User: The target is an HTH rpiR-type domain-containing protein from unclassified Oscillibacter.

Target sequence: MERLTPAHRRYLAAIYDLSHAMRDVSTAELAKALHVTKPSVTRMSAVLMDKGFLVRKRYGKIYLTDTGFLAARDFKRKALQLQSLLPRLGLDLTEGESFELSCLLAASLPERALETREA

Starting binder: QRPSPSEQRAAFLLAREIVLPHVNAAREEYEEALERAEESGGDDEDAIDEAAEAEAEWLLIRNLFYRVFGRQ

A model of the two together, with the target as the first chain:
């Protein structure tokens, strides 16, 4: 999987979650969910469109491509897996802190590092 | 299976090693974006927004780093 910044992955995960909750994901809803401005969403959406992860339709609607969907799903799986391990390491984190740390680790770790079946 | 205490310490140090470059990269991105915004004299709204976004990202990662791995 391509290296994406933590911000790229955070956006994809939010779009993925919103797509399950809403029929259409708007720039406004994404900005609200991520606590960023609409211009920030527009800029990041353009970057993610250029990378092939989403398309933008009329009226600011945002949709994941197949590539974007798989990337978001795989990233969330890795992040949640890492998040479940953090308490075992003795890290006393809030849920928000543990998710953000897990996202940073997931962005940096190769896919093989999280799969133990190949051993 | 739960890692041993020594494995927990090794994982902690590895996690710190993985996260610290993210803090540094986010800081550098902010400093570059801020420089672009300042060079515009404040007339480039896109550059100003990029600097604000980069600052927010840097502070988020930096504050997380301090809470998890210790204060400066």
């Amino acid at each position: 999987m391509e290296r994406l910044t933590p911000a790229h992955r955070r956006y994809l995960a939010a779009i993925y979650d919103l797509s399950h909750a809403m029929r259409d994901v708007s720039t406004a809803e994404l900005a609200k969910a991520l606590h960023v401005t609409k211009p920030s969403v527009t800029r990041m959406s353009a970057v993610l469109m250029d990378k092939g992860f989403l398309v933008r339709k009329r009226y600011g609607k945002i949709y994941l491509t197949d590539t974007g969907f798989l990337a978001a799903r795989d990233f969330k799986r890795k992040a949640l897996q890492l998040q479940s391990l953090l308490p075992r390491l003795g890290l006393d984190l809030t849920e928000g802190e543990s998710f953000e740390l897990s996202c940073l680790l997931a962005a940096s770790l190769p896919e093989r590092a999280l799969e133990t079946r190949e051993a | 299976q739960r890692p041993s205490p020594s494995e927990q310490r090794a994982a902690f140090l590895l996690a710190r090693e993985i996260v610290l470059p993210h803090v540094n990269a986010a800081r550098e991105e902010y400093e570059e974006a801020l420089e672009r915004a300042e060079e515009s004299g404040g007339d480039d709204e896109d550059a100003i927004d990029e600097a604000a976004e980069a600052e927010a990202e840097w502070l988020l990662i930096r504050n997380l780093f301090y809470r998890v791995f210790g204060r400066q």

Model: All structures and changes in binding discussed here are computed predictions, not laboratory measurements.

User: What does D49G, in the binder's second helix, do?

Model: Predicted binding is essentially unchanged. Neither the starting binder nor this design settles into a reliable position on the target, so there are no contacts to compare. The starting sequence remains the template.

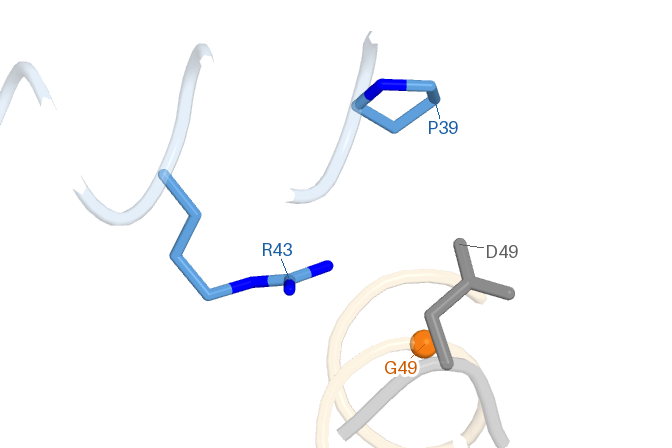
D49G near target P39 and R43, with the old side chain in gray, the new one in orange and target residues in blue. Dashes in these pictures mark polar contacts in a single prediction; the description keeps to bonds found in a majority of the models.

User: What about R2L, A15M and E39A together?

Model: This design is expected to be a much stronger binder, and it becomes the template. It now has a defined pose. L2, in the binder's opening loop, rests against target R88, while M15 in the first helix reaches target L89, L91 and L105. A39 makes no consistent contact. A long, flexible methionine plausibly suits that leucine patch better than a small alanine, though the gain belongs to the three mutations jointly.

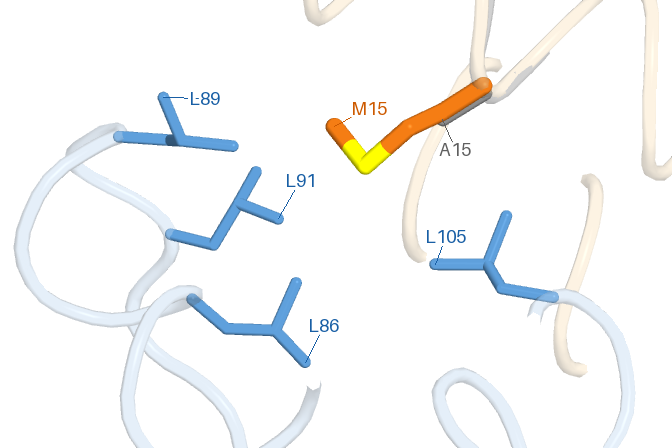
A15M with target L86, L89, L91 and L105.

User: And E53A in the second helix?

Model: It is expected to bind about as well as the template, which stays. Binder E53 hydrogen-bonds to target S40 and forms a salt bridge with R43, whereas alanine only grazes S40. Binder V68 also loses target L91. Glutamate's polar contacts apparently add little net benefit here.

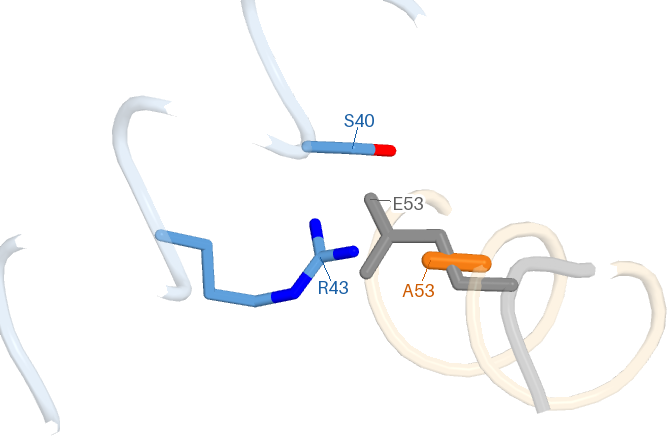
E53A with target S40 and R43.

User: How does Q8D fare?

Model: A weaker binder is expected, so the template is kept. Q8, in the first helix, lies against target L89, but aspartate hardly reaches either L89 or R88. A shorter, charged side chain is probably a poor cover for a leucine.

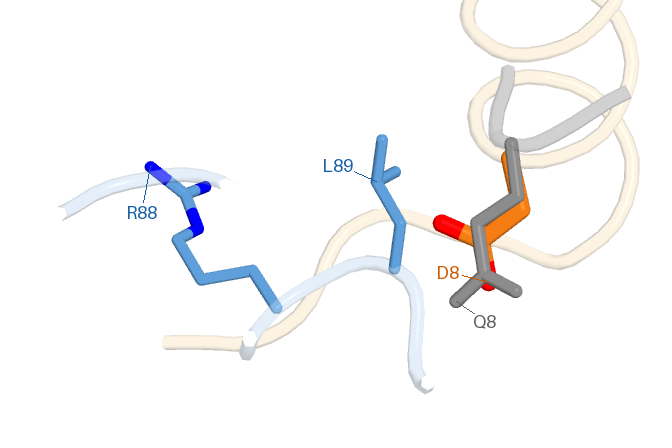
Q8D with target R88 and L89.

User: What happens with L64F?

Model: The design is expected to be a weaker binder and is set aside. L64, in the second helix, sits against target E97, E100 and L101. Phenylalanine keeps these and adds L104, and binder F12 picks up target L91. However, the hydrogen bonds from binder E53 to target S40 and from binder R67 to the target D92 backbone disappear, as does binder V68's contact with L91. The larger ring may shift the helix at the expense of other contacts.

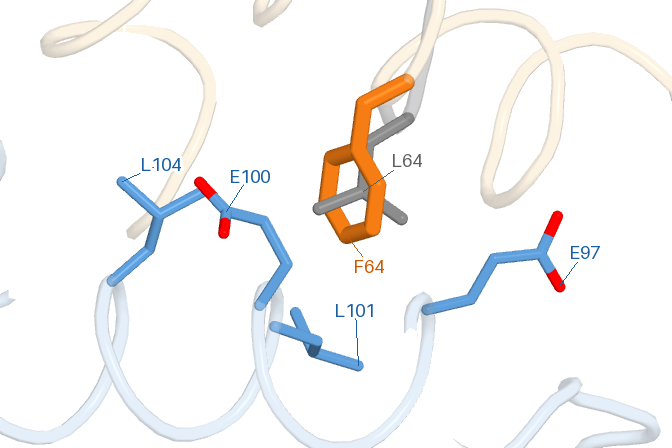
L64F with target E97, E100, L101 and L104.

User: What about E50V with E53D?

Model: The pair is expected to make a stronger binder, and this is the new template. Binder E50 only brushes target R43, while valine packs against both P39 and R43. D53 gives up the R43 salt bridge but nestles against target V36, T37 and S40, hydrogen-bonding to S40 and to both the side chain and backbone of T37. Binder D46 and D49 also gain contact with target P39 and T37, respectively. The shorter side chains may let the second helix sit closer, although their separate contributions are unknown.

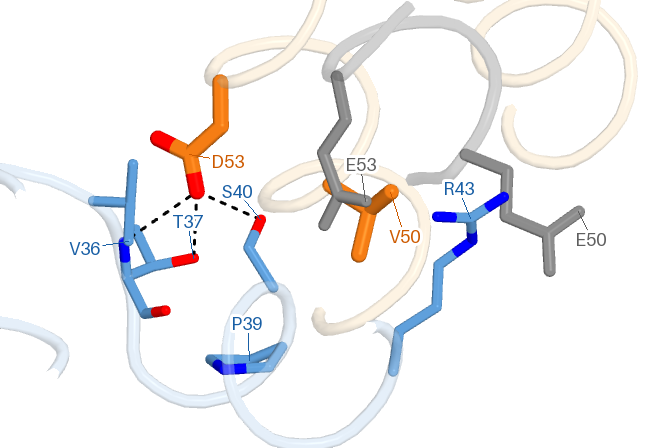
E53D and E50V with target V36, T37, P39, S40 and R43.

User: Next is L60Y, also in the second helix.

Model: This one is expected to be a weaker binder, leaving the template in place. Leucine touches target E100; tyrosine adds a hydrogen bond to it and contacts R10, and binder D53 gains a salt bridge with target R43. Yet binder D46 and D49 lose target P39 and T37, and binder I18 loses target L109. Accommodating the ring seems to disturb the fit farther along the interface.

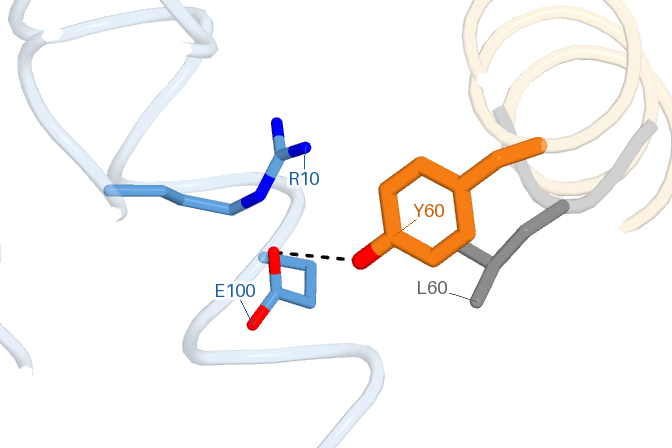
L60Y with target R10 and E100.

User: What do Q8V, M15W and I18M do to the first helix?

Model: They are expected to give a much weaker binder and are not carried forward. V8 loses target L89. W15 keeps L89 and L105 and adds L86, while M18 trades L105 for S108, retaining L109. Binder L2 and P3 also come off target R88, and binder A11 off L89. Tryptophan's bulk could be prying this end away, but any of the three mutations may contribute.

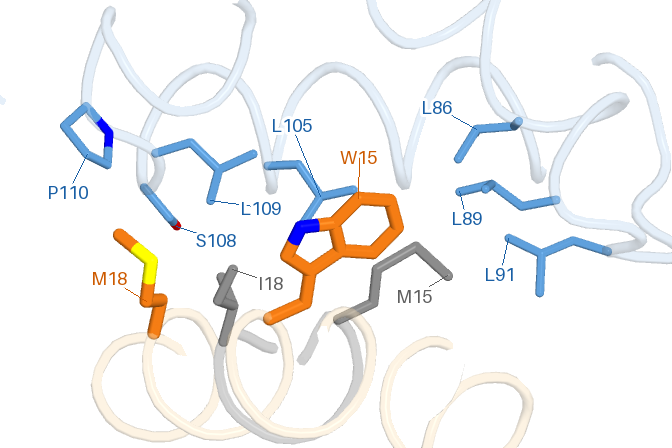
M15W and I18M with target L86, L89, L91, L105, S108 and L109.

User: And D49S, I61N and V68L in the second helix?

Model: Expect a weaker binder, so the template holds. S49 keeps aspartate's contacts with target T37 and P39. N61 scarcely reaches target L104, which isoleucine packs against, and L68 swaps target L91 for L93 while keeping L101. Binder M15 gains L91, but binder P3, Q8 and L60 lose target R88, L89 and E100, respectively. Placing polar asparagine beside a leucine is one plausible cost, though it is not tested alone.

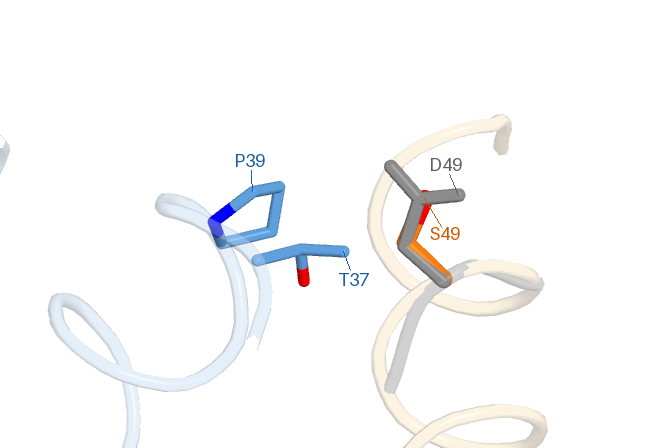
D49S with target T37 and P39.

User: What does R67E do?

Model: The reversed charge is expected to make a weaker binder, and the template stays. R67, late in the second helix, lies against target E97 and forms a salt bridge with it. Glutamate puts a negative charge beside that same acid, probably turning attraction into repulsion.

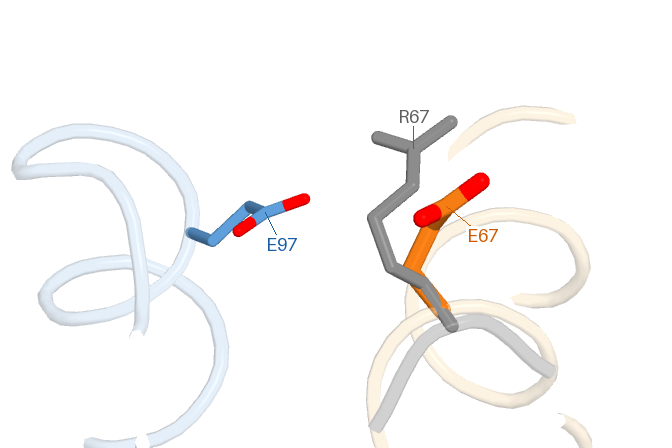
R67E with target E97.

User: How about E35R, D46Y and L64V?

Model: This design is expected to be a weaker binder and is dropped. Binder position 35 has no lasting target contact with either residue. Y46 moves from target P39 to R43, and the smaller V64 keeps E100 and L101 but loses E97. Binder D53 gains a salt bridge with target R43, and binder E57 hydrogen-bonds to the target A7 backbone. Meanwhile, binder D49, V50 and D53 lose target T37, P39 and V36, respectively. That loosened packing may outweigh the new polar contacts.

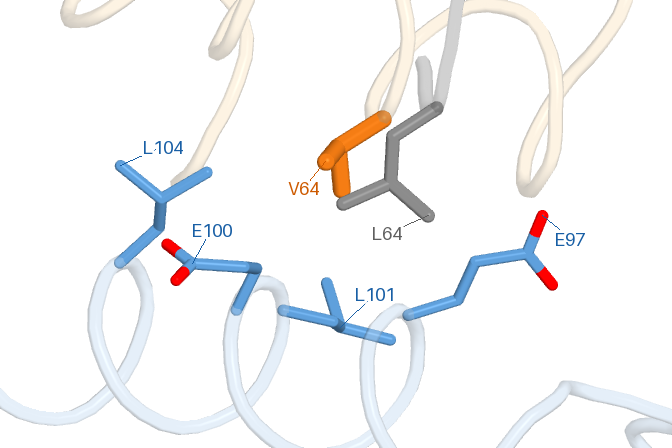
L64V with target E97, E100, L101 and L104.

User: What about L2E with D53L?

Model: A much weaker binder is expected, and neither mutation is kept. Binder E2 only skims target R88, despite their opposite charges. L53 touches target S40 and R43, but its side chain cannot make aspartate's hydrogen bonds to T37 and S40. Binder D46, D49 and V50 also lose their hold on target T37 and P39. Two separate parts of the interface appear to suffer at once.

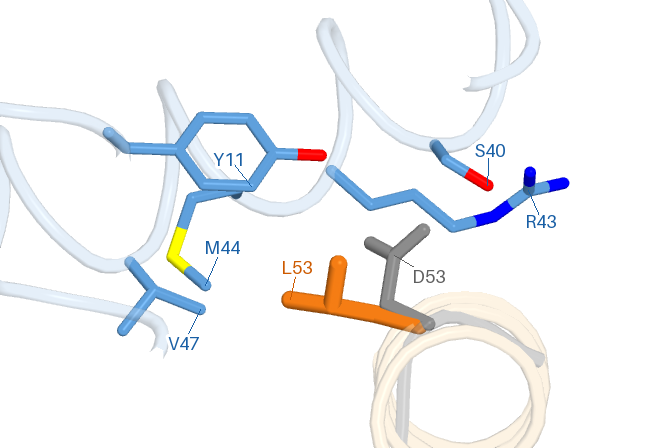
D53L, with the old binder laid onto the new pose, among target Y11, S40, R43, M44 and V47.

User: And M15V alone?

Model: It is expected to be a weaker binder, so methionine stays. In the template, M15 spans target L89 and L105, but valine reaches only L105. Binder Q8 also loses L89, and binder V19 loses target L104. This suggests that the position needs reach as well as hydrophobic character.

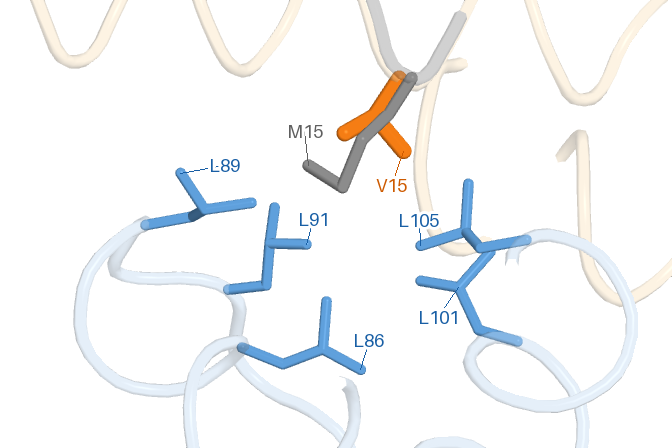
M15V with target L86, L89, L91, L101 and L105.

User: What happens with Q1Y and E57F?

Model: Together they are expected to yield a weaker binder, and the template is unchanged. Binder Q1 just brushes target R88, whereas Y1 hydrogen-bonds to it through its backbone. In the second helix, F57 lies against target A7 and R10, replacing glutamate's salt bridge with R10. Binder M15 also gains target L91. The lost charge pair is a likely cost, though the mutations are not separated.

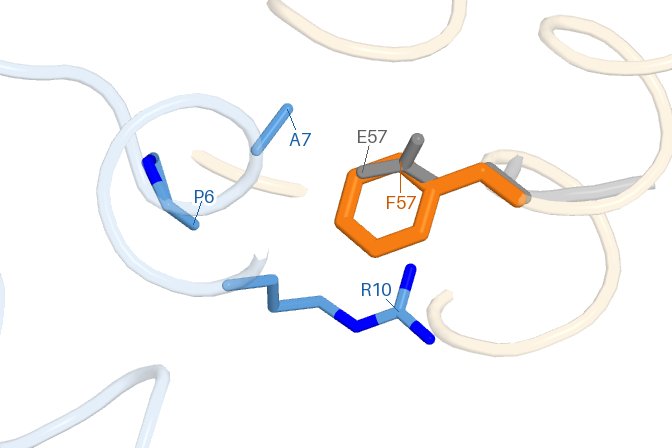
E57F with target P6, A7 and R10.

User: What about D46V, I61Y and R67Y?

Model: The result is expected to be a much weaker binder and is discarded. In the template, these binder positions contact target P39, L104 and E97, respectively. The new design has no dependable pose, so its contacts cannot explain the result. Losing R67's positive charge and crowding position 61 are both possible causes.

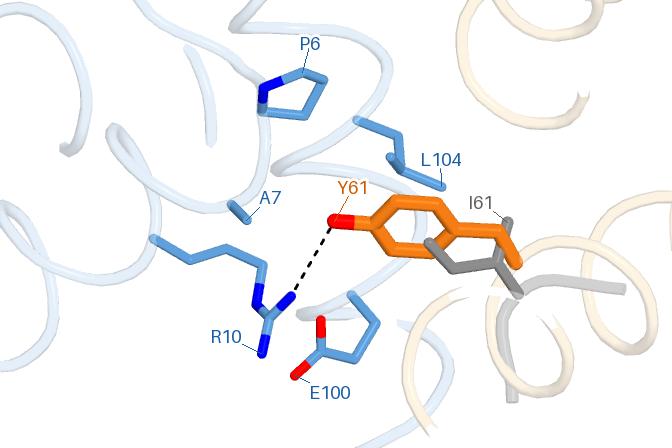
I61Y with target P6, A7, R10, E100 and L104.

User: How does P3L fare in the opening loop?

Model: This design is expected to be a stronger binder and takes over as the template. Proline touches target R88. Leucine packs against both R88 and L89 and forms a backbone-to-backbone hydrogen bond with R88. Unlike proline, leucine has a backbone NH to donate and allows more flexibility, which may help the loop settle against the target.

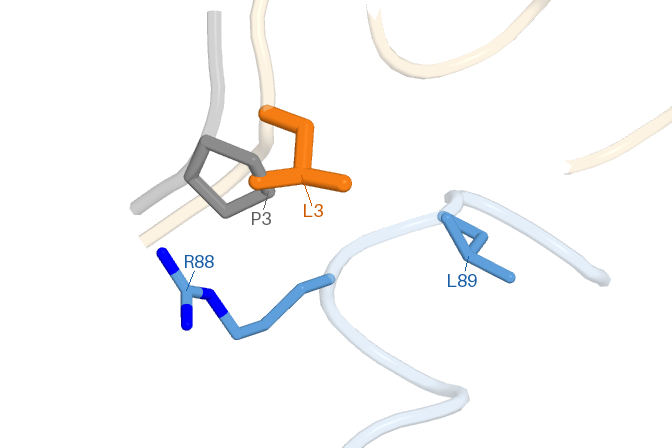
P3L with target R88 and L89.

User: And L14F, D46Y and L60Y?

Model: They are expected to produce a weaker binder, so the template stands. Neither residue at binder position 14 holds a target contact. L60 has none in this template, while Y60 reaches target R10 and hydrogen-bonds to E100. Y46 again exchanges target P39 for R43. Binder D49 and D53 form salt bridges with R43, and binder R36 is no longer close to that like charge, but D49 leaves target T37 and P39. As before, a shift toward R43 seems not to repay the lost packing.

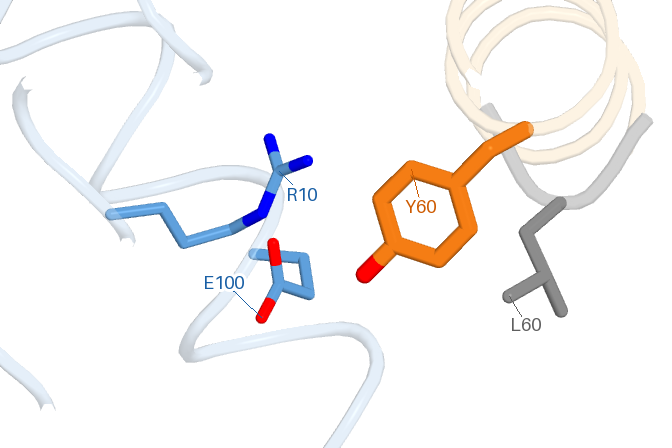
L60Y with target R10 and E100.

User: What do L2E and D46S do?

Model: A weaker binder is expected here, and the template is retained. Binder S46 still touches target P39, as aspartate does. E2 no longer holds target R88, and neighboring binder L3 loses both its packing and its backbone hydrogen bond there. The contacts point to the loop as the likelier cause, although L2E is never tested alone.

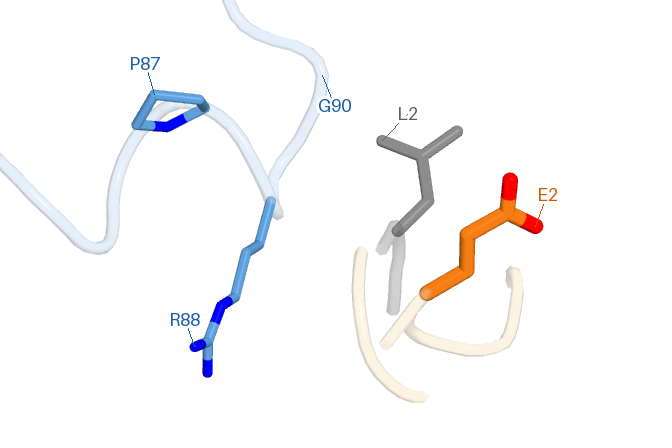
L2E with target P87, R88 and G90.

User: Which design is best overall?

Model: It is the template carrying R2L, P3L, A15M, E39A, E50V and E53D. It has a confidently predicted interface and is expected to be a much stronger binder than the starting sequence.

Its sequence: QLLSPSEQRAAFLLMREIVLPHVNAAREEYEEALERAEASGGDDEDAIDVAADAEAEWLLIRNLFYRVFGRQ

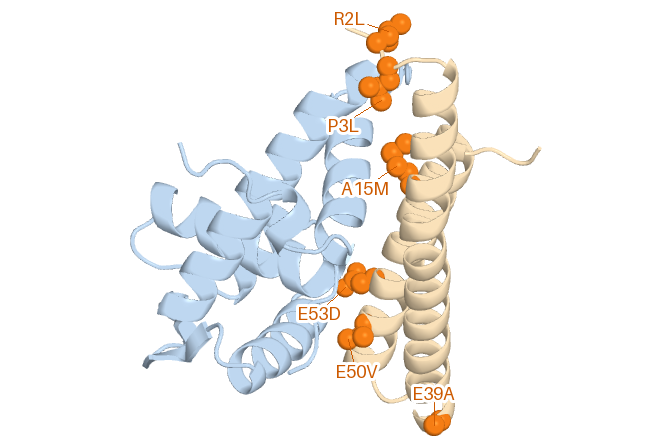
The whole final complex, with the target in pale blue, the binder in pale orange and side chains that differ from the start as orange spheres.

User: So what does this target want from a binder?

Model: The predictions favor hydrophobic cover for the target's leucine-rich surface. Binder L2 and L3 lie against target R88, with L3 adding a backbone hydrogen bond and reaching L89. Long, flexible M15 spans target L89 and L105, supported by binder Q8, A11, I18 and V19, while binder H22 hydrogen-bonds to target S108 and the L104 backbone. Medium-sized aliphatic residues at binder positions 61, 64 and 68 cover target L104 and L101.

Elsewhere, they favor compact side chains and matched charges. Binder V50 packs against target P39 and R43, and D53 hydrogen-bonds to target T37 and S40. Binder E57 pairs with target R10, and binder R67 with target E97.

They disfavor tyrosine at binder position 60, phenylalanine at 64, valine at 15 and acids at 8 or 67. Glutamate at 2 and leucine at 53 also look unfavorable, though each appears only alongside other mutations. Above all, they argue against gaining a local contact at the cost of the fit around target T37 and P39 or R88 and L89.